The starting design is a 77-residue minibinder modelled against a thioesterase family protein from Campylobacter. It lays its fourth strand alongside a strand of the target and rests its first helix on the neighbouring surface. All structures and binding outcomes described here are computed, not measured, and may be mistaken.

Target sequence: MMKFRVYYDDTDAQGIVYHANYLRFCERARSEYIFRTLGKDAFSGQNYFVLTSINAKFRASARLGDEIEVRSVCAKNSDLAIILEQEILLGDKVIFSAEVQLVYIENGKISRIPNRFKEILSKIS

Starting binder sequence: HNPPEAISLMLTKHKGFLEDFFELARLDMSDFKPDKFEQDDEVYSLSLRSPKANKIVRYSMDKETHGVTEFYLRKAN

The two are predicted to dock like this:
């Protein structure tokens, strides 16, 4: 699980988190999980994951100064795609949920997901 | 709430949301055109389609609050 403080840059003029930023918090959470295992050189400009499918529900809002928690579970782990179920909590309340499909790009082309990422993401939390 | 008015409202009110999402997904918003409009008692839903990207984007807006409640990206076929 990863915790984030909502900062001014995350919010609109009324201090409400921009909807797309919930997915950015989810991306930060899964990337941080990978960086903690593989270090700062886990990714490059030529080798990265892309989102190819998203199903997101916006249940409630977070505001400037809130602390939110991202919870992640690997729902499917295959050679060509990883599916994650991710939730954002504010206290005990689930405010955002999404199922996302990740595909790996290597040198500009869709590629099989390297085993190191499959192993790490299968254990995400 | 006639369909052309609801579609216009969804596109204008949530333009910023769509722009932010398309940037995050690394998709070109200009390739997407309105494809399908649906509704039930609680929400309007609008689908945008890109044949070029082979993708559909769909989002739902609450009829009373006008807040986005759901968002969906998938392969078109």
């Amino acid at each position: 699980m990863m915790k984030f403080r909502v900062y001014y840059d995350d919010t609109d003029a009324q201090g409400i988190v921009y909807h797309a930023n919930y997915l950015r918090f989810c991306e930060r959470a899964r990337s941080e999980y990978i960086f903690r295992t593989l270090g700062k050189d886990a990714f490059s400009g030529q080798n990265y994951f892309v989102l190819t499918s998203i199903n997101a529900k916006f249940r409630a809002s977070a505001r400037l100064g809130d602390e939110i928690e991202v919870r992640s579970v690997c729902a499917k782990n295959s050679d060509l795609a990883i599916i994650l179920e991710q939730e954002i909590l504010l206290g005990d309340k689930v405010i955002f949920s999404a199922e996302v499909q990740l595909v790996y790009i290597e040198n500009g082309k869709i590629s099989r997901i390297p085993n190191r990422f499959k192993e790490i993401l299968s254990k995400i939390s | 709430h006639n369909p052309p008015e609801a579609i216009s409202l969804m596109l204008t009110k949530h333009k910023g949301f769509l722009e932010d999402f398309f940037e995050l997904a690394r998709l070109d918003m200009s390739d997407f055109k309105p494809d399908k409009f649906e509704q039930d008692d609680e929400v309007y839903s609008l689908s945008l389609r890109s044949p070029k990207a082979n993708k559909i984007v769909r989002y739902s807006m609450d009829k009373e609050t006008h807040g986005v409640t759901e968002f969906y990206l998938r392969k078109a076929n």

Along the paired strands, binder residues Thr69, Phe71 and Leu73 form backbone hydrogen bonds with target Phe58, Ala56 and Ile54, respectively. In the preceding loop, binder Val68 sits against target His19 and Phe58. From the binder's helix, Phe17 meets that same pair, Phe21 covers target Leu23 and Ile54, and Leu24 also touches Leu23. Nearby, binder Asp20 lies against target Ala20, and binder Glu23 forms a salt bridge with target Arg24. Each design below is made from, and compared with, the best so far, called the working design.

The first design carries V68M and ranks about the same as the start. Methionine keeps the loop's backbone hydrogen bond to target His19 and still leans on Phe58, although it no longer packs against His19. A longer, flexible side chain seems to be accommodated without offering an advantage, and valine stays.

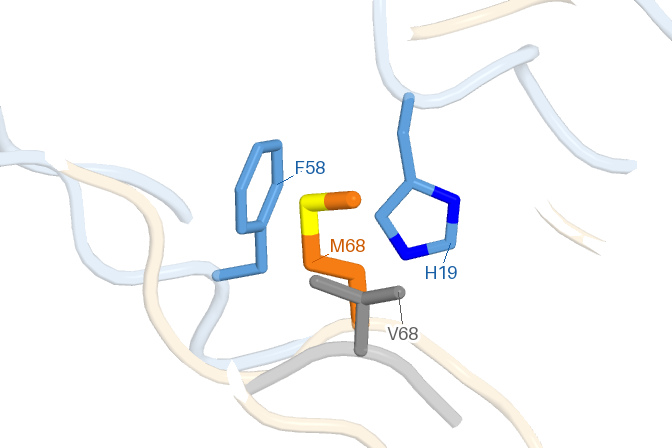
V68M beside target His19 and Phe58, with the old side chain in gray, the new one in orange and target residues in blue. Dashes in these pictures mark polar contacts in a single prediction; the discussion ignores those that don't recur across predictions.

With T69I/F71T, computed binding goes down. Both strand positions keep their backbone hydrogen bonds, but the small Thr71 does not reach target Ile54 as phenylalanine did, and binder Glu70 loses its salt bridge to target Lys57. Reduced hydrophobic cover at position 71 is a plausible cause, though the two mutations are not tested separately.

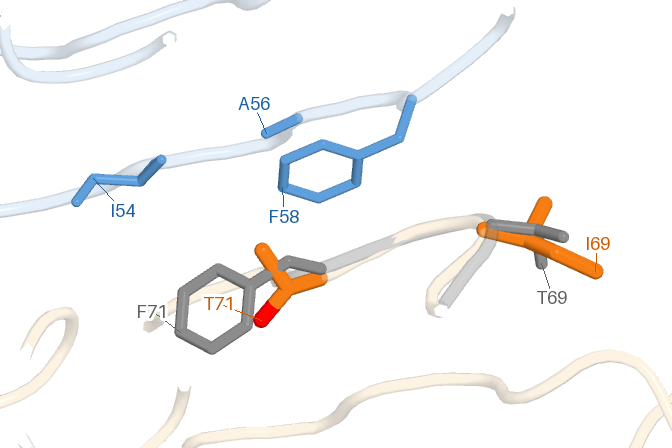
T69I and F71T opposite target Ile54, Ala56 and Phe58.

D20F leaves the ranking essentially unchanged. Where aspartate touched only target Ala20, the ring spreads across Ala20, Leu23 and Arg24. Meanwhile binder Glu23 loses its salt bridge and binder Leu24 comes away from target Leu23, so gains and losses may cancel. The mutation is not kept.

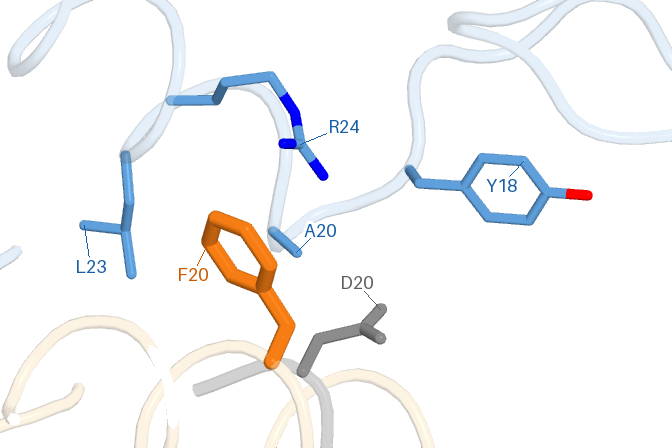
D20F among target Tyr18, Ala20, Leu23 and Arg24.

The design F17S/F71D ranks far worse. The two phenylalanines, one on the helix and one on the strand, had together covered target His19, Ile54 and Phe58. With a small polar residue and a charged one in their places, the binder cannot be positioned reliably, probably because too much of its nonpolar face is gone.

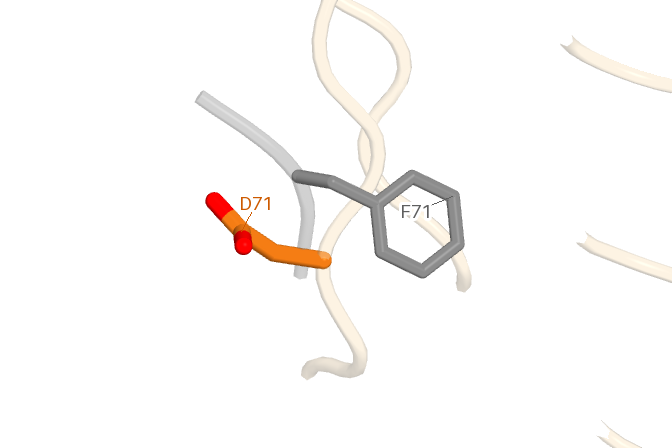
F71D, with the previous binder laid onto the new pose and no target residues drawn.

Computed binding holds steady with E23M/K55P. The binder gives up the Glu23 salt bridge to target Arg24 and a hydrogen bond from Lys55, on its third strand, to the backbone of target Thr52. Neither replacement makes lasting contact, and binder Val68 loses its hold on target His19. A new backbone hydrogen bond between binder Lys75 and Thr52 may compensate. The working design is unchanged.

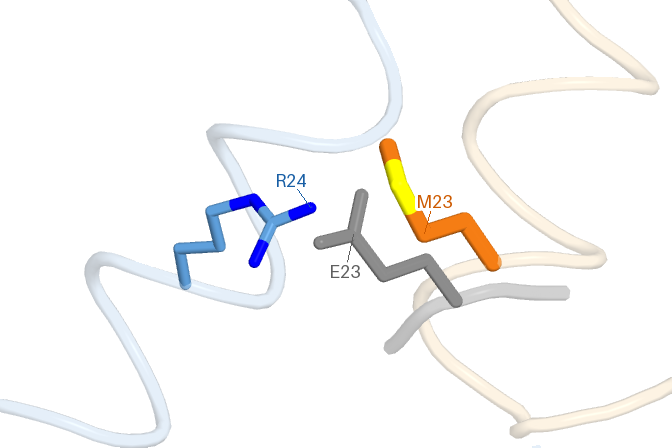
E23M next to target Arg24.

K15P/G16D also ranks level with the working design and is set aside. Neither of these helix positions engages the target steadily before or after mutation, which may explain the tolerance. Proline can disturb a helix, and nearby binder Phe17 does lose touch with target Phe58, but at no evident cost.

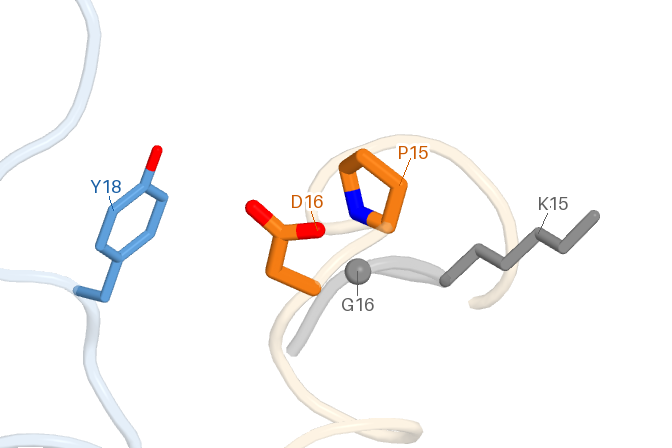
K15P and G16D near target Tyr18.

V68Y sends computed binding sharply down. Tyrosine still lies against target His19 and Phe58, but the loop's backbone hydrogen bond to His19 disappears. That bond was also lost in E23M/K55P without penalty, so it is unlikely to be the whole explanation. A bulky, rigid ring may strain a site that accepts valine or flexible methionine.

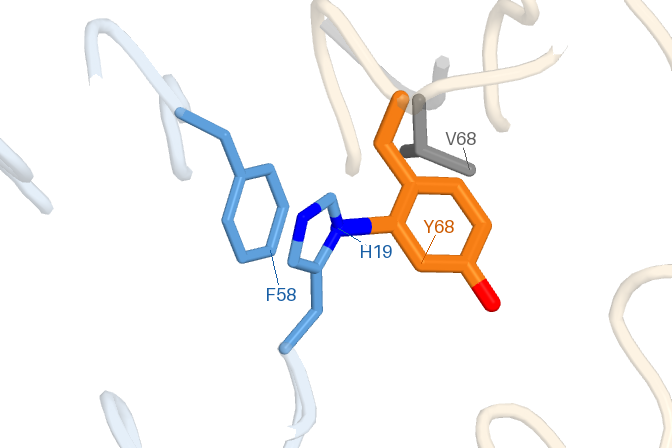
V68Y with target His19 and Phe58.

Combining D20W/L73H gives a design that ranks far worse. Tryptophan covers target Ala20, Leu23 and Arg24, much as the tolerated phenylalanine did. On the strand, His73 keeps its backbone pairing with target Ile54 but loses leucine's packing against that residue and the hydrogen bond to Ser53. Suspicion falls on the more polar histidine, although tryptophan may share the responsibility.

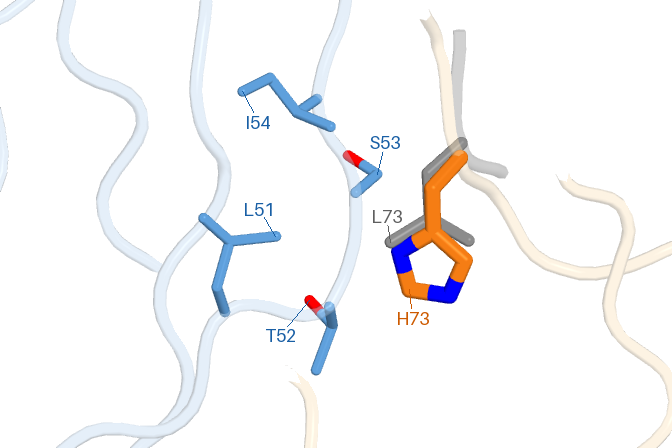
L73H beside target Leu51, Thr52, Ser53 and Ile54.

On its own, D20I ranks worse. Isoleucine retains contact with target Ala20 and adds Arg24, while binder Leu73 shifts its packing from target Ile54 to Ser53. These contacts do not clearly explain the decline, and they show that touching more of the target need not improve a prediction.

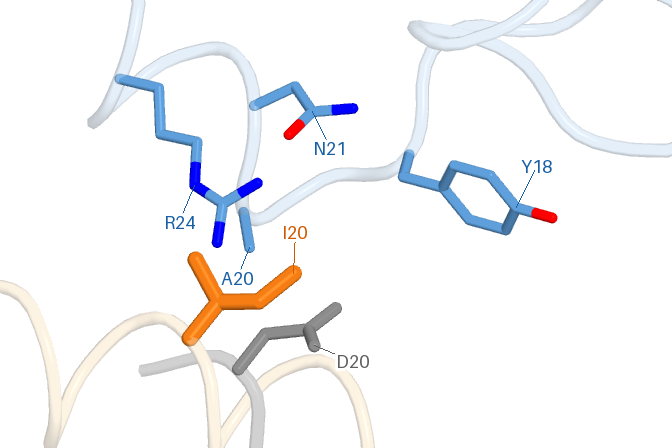
D20I facing target Tyr18, Ala20, Asn21 and Arg24.

For D20L/K75T, computed binding again goes down. Leu20 touches only target Ala20, as aspartate did, and the salt bridge from binder Glu23 is lost. At the end of the strand, Thr75 gives up lysine's marginal contact with target Thr52. Either mutation could be responsible.

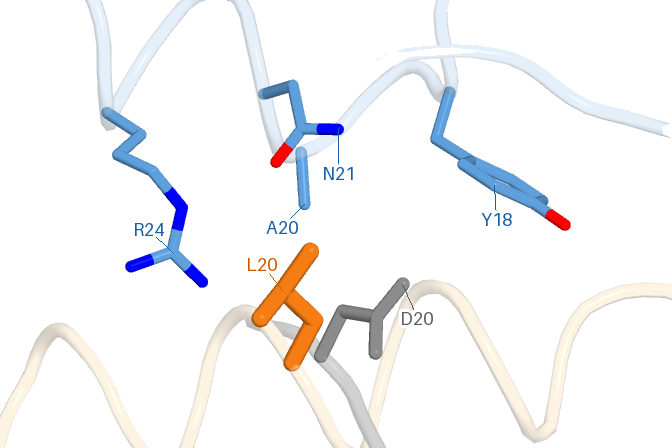
D20L with target Tyr18, Ala20, Asn21 and Arg24.

F71D alone ranks far worse, and the binder again has no dependable placement on the target. This mutation is therefore sufficient for a collapse like that of F17S/F71D. Phe71 lies against target Ile54 and Phe58, and a carboxylate there would presumably have to shed water with no opposite charge to receive it.

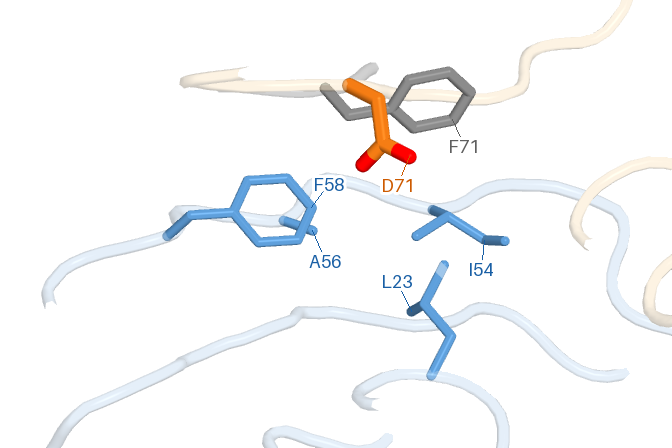
F71D with target Leu23, Ile54, Ala56 and Phe58.

With L24M, computed binding goes up. Leucine at this helix position touched target Leu23, and methionine reaches Arg24 as well. Around it, binder Asp20 takes over the salt bridge to Arg24 from Glu23, while binder Phe17 gains target Ala20 and binder Phe21 gains target Leu51. The unbranched side chain may let the helix settle more comfortably, even though some strand contacts are lost. This becomes the working design.

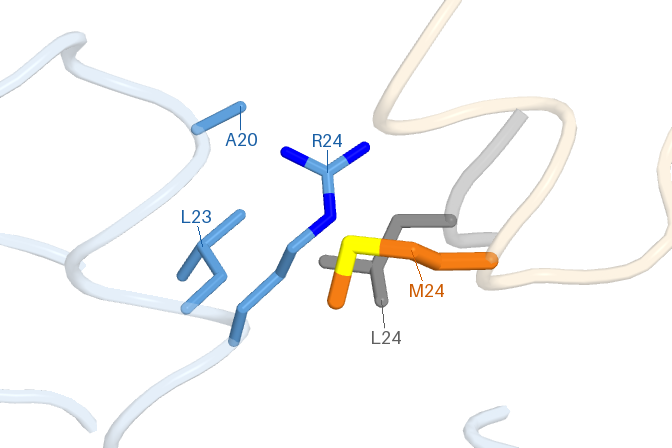
L24M beside target Ala20, Leu23 and Arg24.

Adding A25L/V68T makes the design rank worse. On the helix, Leu25 reaches target Ile54, whereas alanine only grazed Val50 and Leu51. In the loop, however, Thr68 scarcely meets target His19 and Phe58, and elsewhere binder Asp20 loses its salt bridge. Threonine resembles valine in shape, so its hydroxyl may suit this site poorly, but the larger Leu25 could also be displacing the helix.

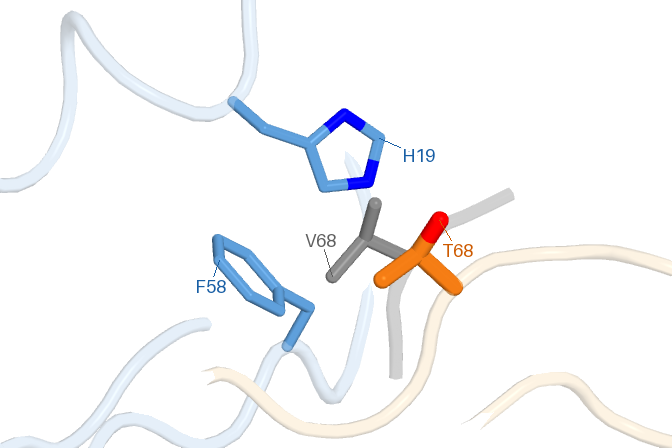
V68T near target His19 and Phe58.

F17L/A25T lowers computed binding. Leu17 keeps target His19 and Ala20 but falls short of Phe58, and Thr25 makes only glancing contacts. Binder Phe21 shifts from target Leu51 and Ile54 toward Ala20 and Phe58, perhaps filling space left by the missing ring, and the Asp20 salt bridge is lost. Neither mutation can be singled out.

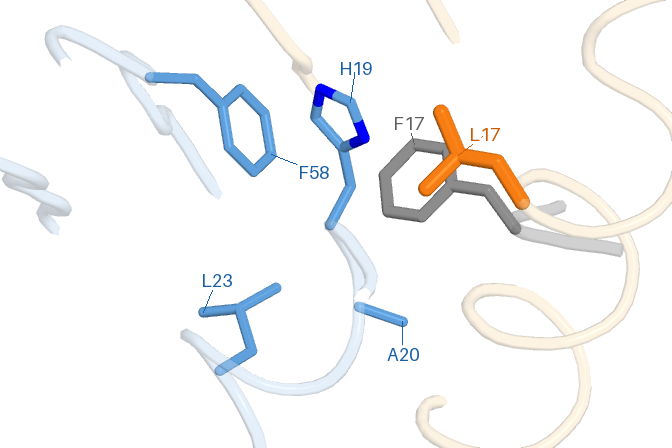
F17L among target His19, Ala20, Leu23 and Phe58.

The next design, D20T/F21N, ranks far worse. Thr20 stays against target Ala20 and Arg24 but has no charge for a salt bridge. Asn21 hardly reaches the target, whereas phenylalanine spanned its Leu23, Leu51 and Ile54. Uncovering this hydrophobic patch between the target's helix and strand is probably the larger loss, though both mutations may contribute.

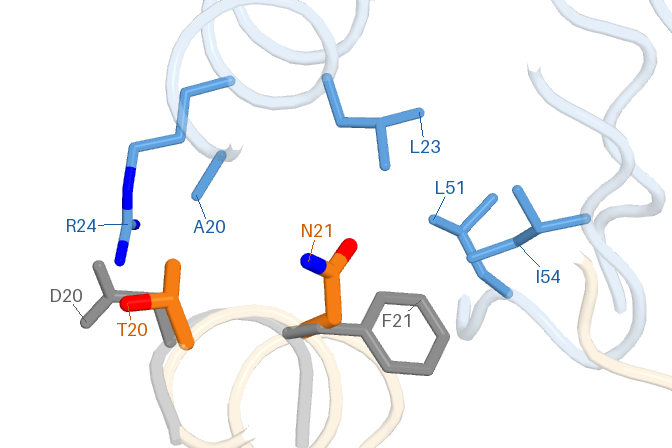
D20T and F21N with target Ala20, Leu23, Arg24, Leu51 and Ile54.

F71L/Y72Q ranks better. Leu71 preserves both the packing against target Ile54 and the backbone hydrogen bond with Ala56, so an aromatic ring is not required here. Gln72 forms a hydrogen bond with target Asn55, against which tyrosine simply rested, and binder Arg26 gains contact with target Val50. Two amide side chains are natural hydrogen-bonding partners, but the improvement belongs to the mutations jointly. Both join L24M in the working design.

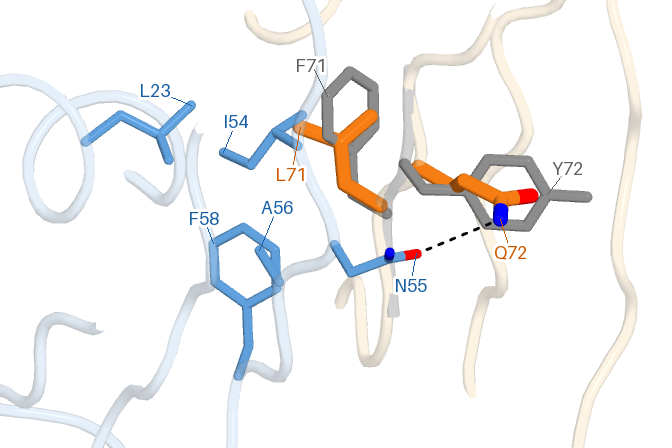
F71L and Y72Q opposite target Leu23, Ile54, Asn55, Ala56 and Phe58.

R26V/R74H makes no appreciable difference to computed binding. In the loop after the helix, Val26 keeps target Val50 but loses arginine's contact with Tyr48. Strand position 74 has no stable target contact as either residue. Neither arginine appears essential, and neither replacement is adopted.

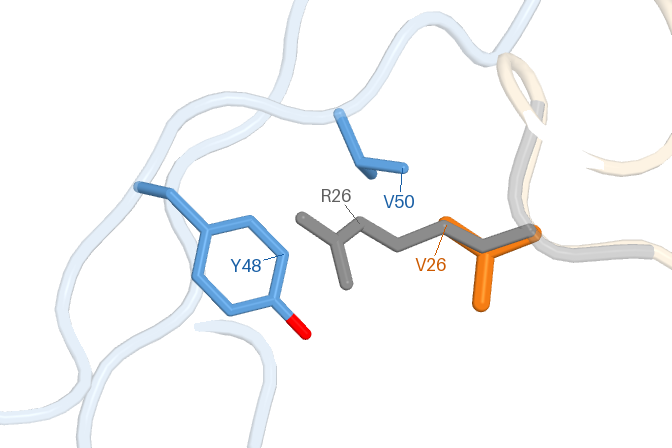
R26V beside target Tyr48 and Val50.

With D20E, the design ranks about the same. Glutamate retains the contact with target Ala20 and the salt bridge to Arg24, although it no longer packs against the arginine. Either acid seems able to supply the charge pairing, and the working design keeps aspartate.

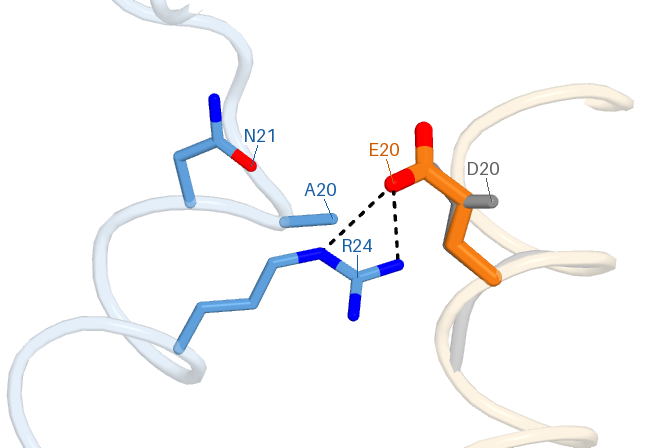
D20E with target Ala20, Asn21 and Arg24.

D20M/F21W brings computed binding down. Met20 touches target Ala20 but gives up both packing and charge pairing with Arg24. Trp21 meets the same target Leu23 and Ile54 as phenylalanine, while binder Leu71 comes away from Ile54 and binder Arg26 from target Val50. The lost charge, crowding by the larger ring, or both could account for the result.

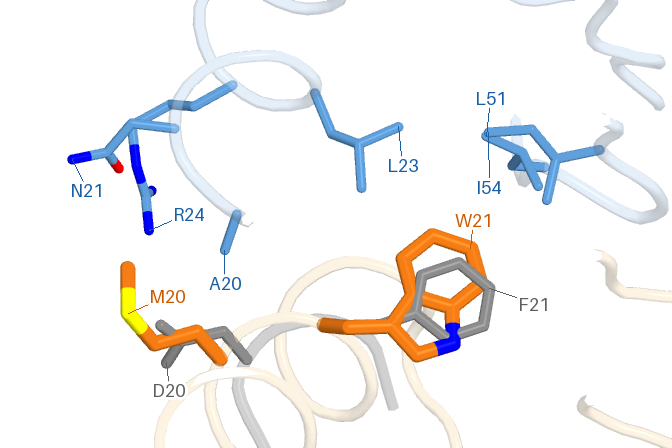
D20M and F21W among target Ala20, Asn21, Leu23, Arg24, Leu51 and Ile54.

The best design overall carries L24M/F71L/Y72Q. It ranks far better than the start, and its interface is predicted with confidence.

Final binder sequence: HNPPEAISLMLTKHKGFLEDFFEMARLDMSDFKPDKFEQDDEVYSLSLRSPKANKIVRYSMDKETHGVTELQLRKAN

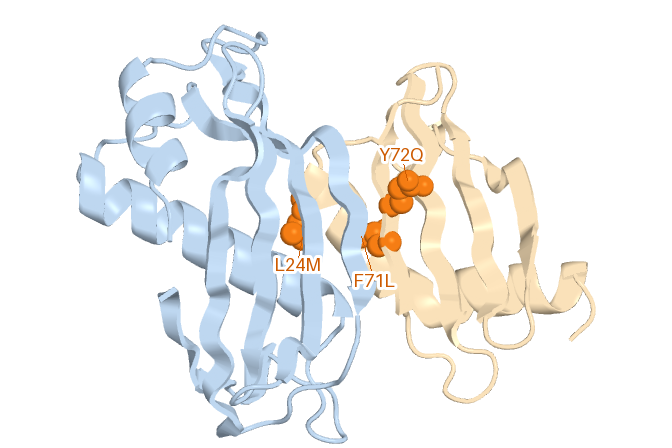
The final complex, with the target in pale blue, the binder in pale orange and the side chains changed by L24M/F71L/Y72Q as orange spheres.

Against this target, the predictions favor a binder that pairs its backbone with the target strand from Ile54 to Phe58, using positions 69, 71 and 73, and covers the adjoining hydrophobic surface. Position 71 calls for a substantial nonpolar side chain, either leucine or phenylalanine. The preferred strand combines Leu71 and Leu73 with Gln72, a polar partner for target Asn55. In the preceding loop, position 68 accepts valine or methionine.

On the binder's helix, the favored arrangement has Phe17 over target His19 and Phe58, Phe21 over target Leu23 and Ile54, and a flexible Met24 against Leu23. Aspartate or glutamate at position 20 pairs with target Arg24, and no design with a hydrophobic residue there ranks better. Binder positions 15, 16, 23, 26, 55 and 74 tolerate the substitutions tried.

The predictions argue most directly against aspartate at 71, tyrosine at 68 and, less strongly, isoleucine at 20. Paired mutations also suggest avoiding smaller or more polar residues at 17 and 21, threonine at 68 or 71, and histidine at 73. In these models, a side chain that matches its site in shape and polarity does more than one that merely adds bulk.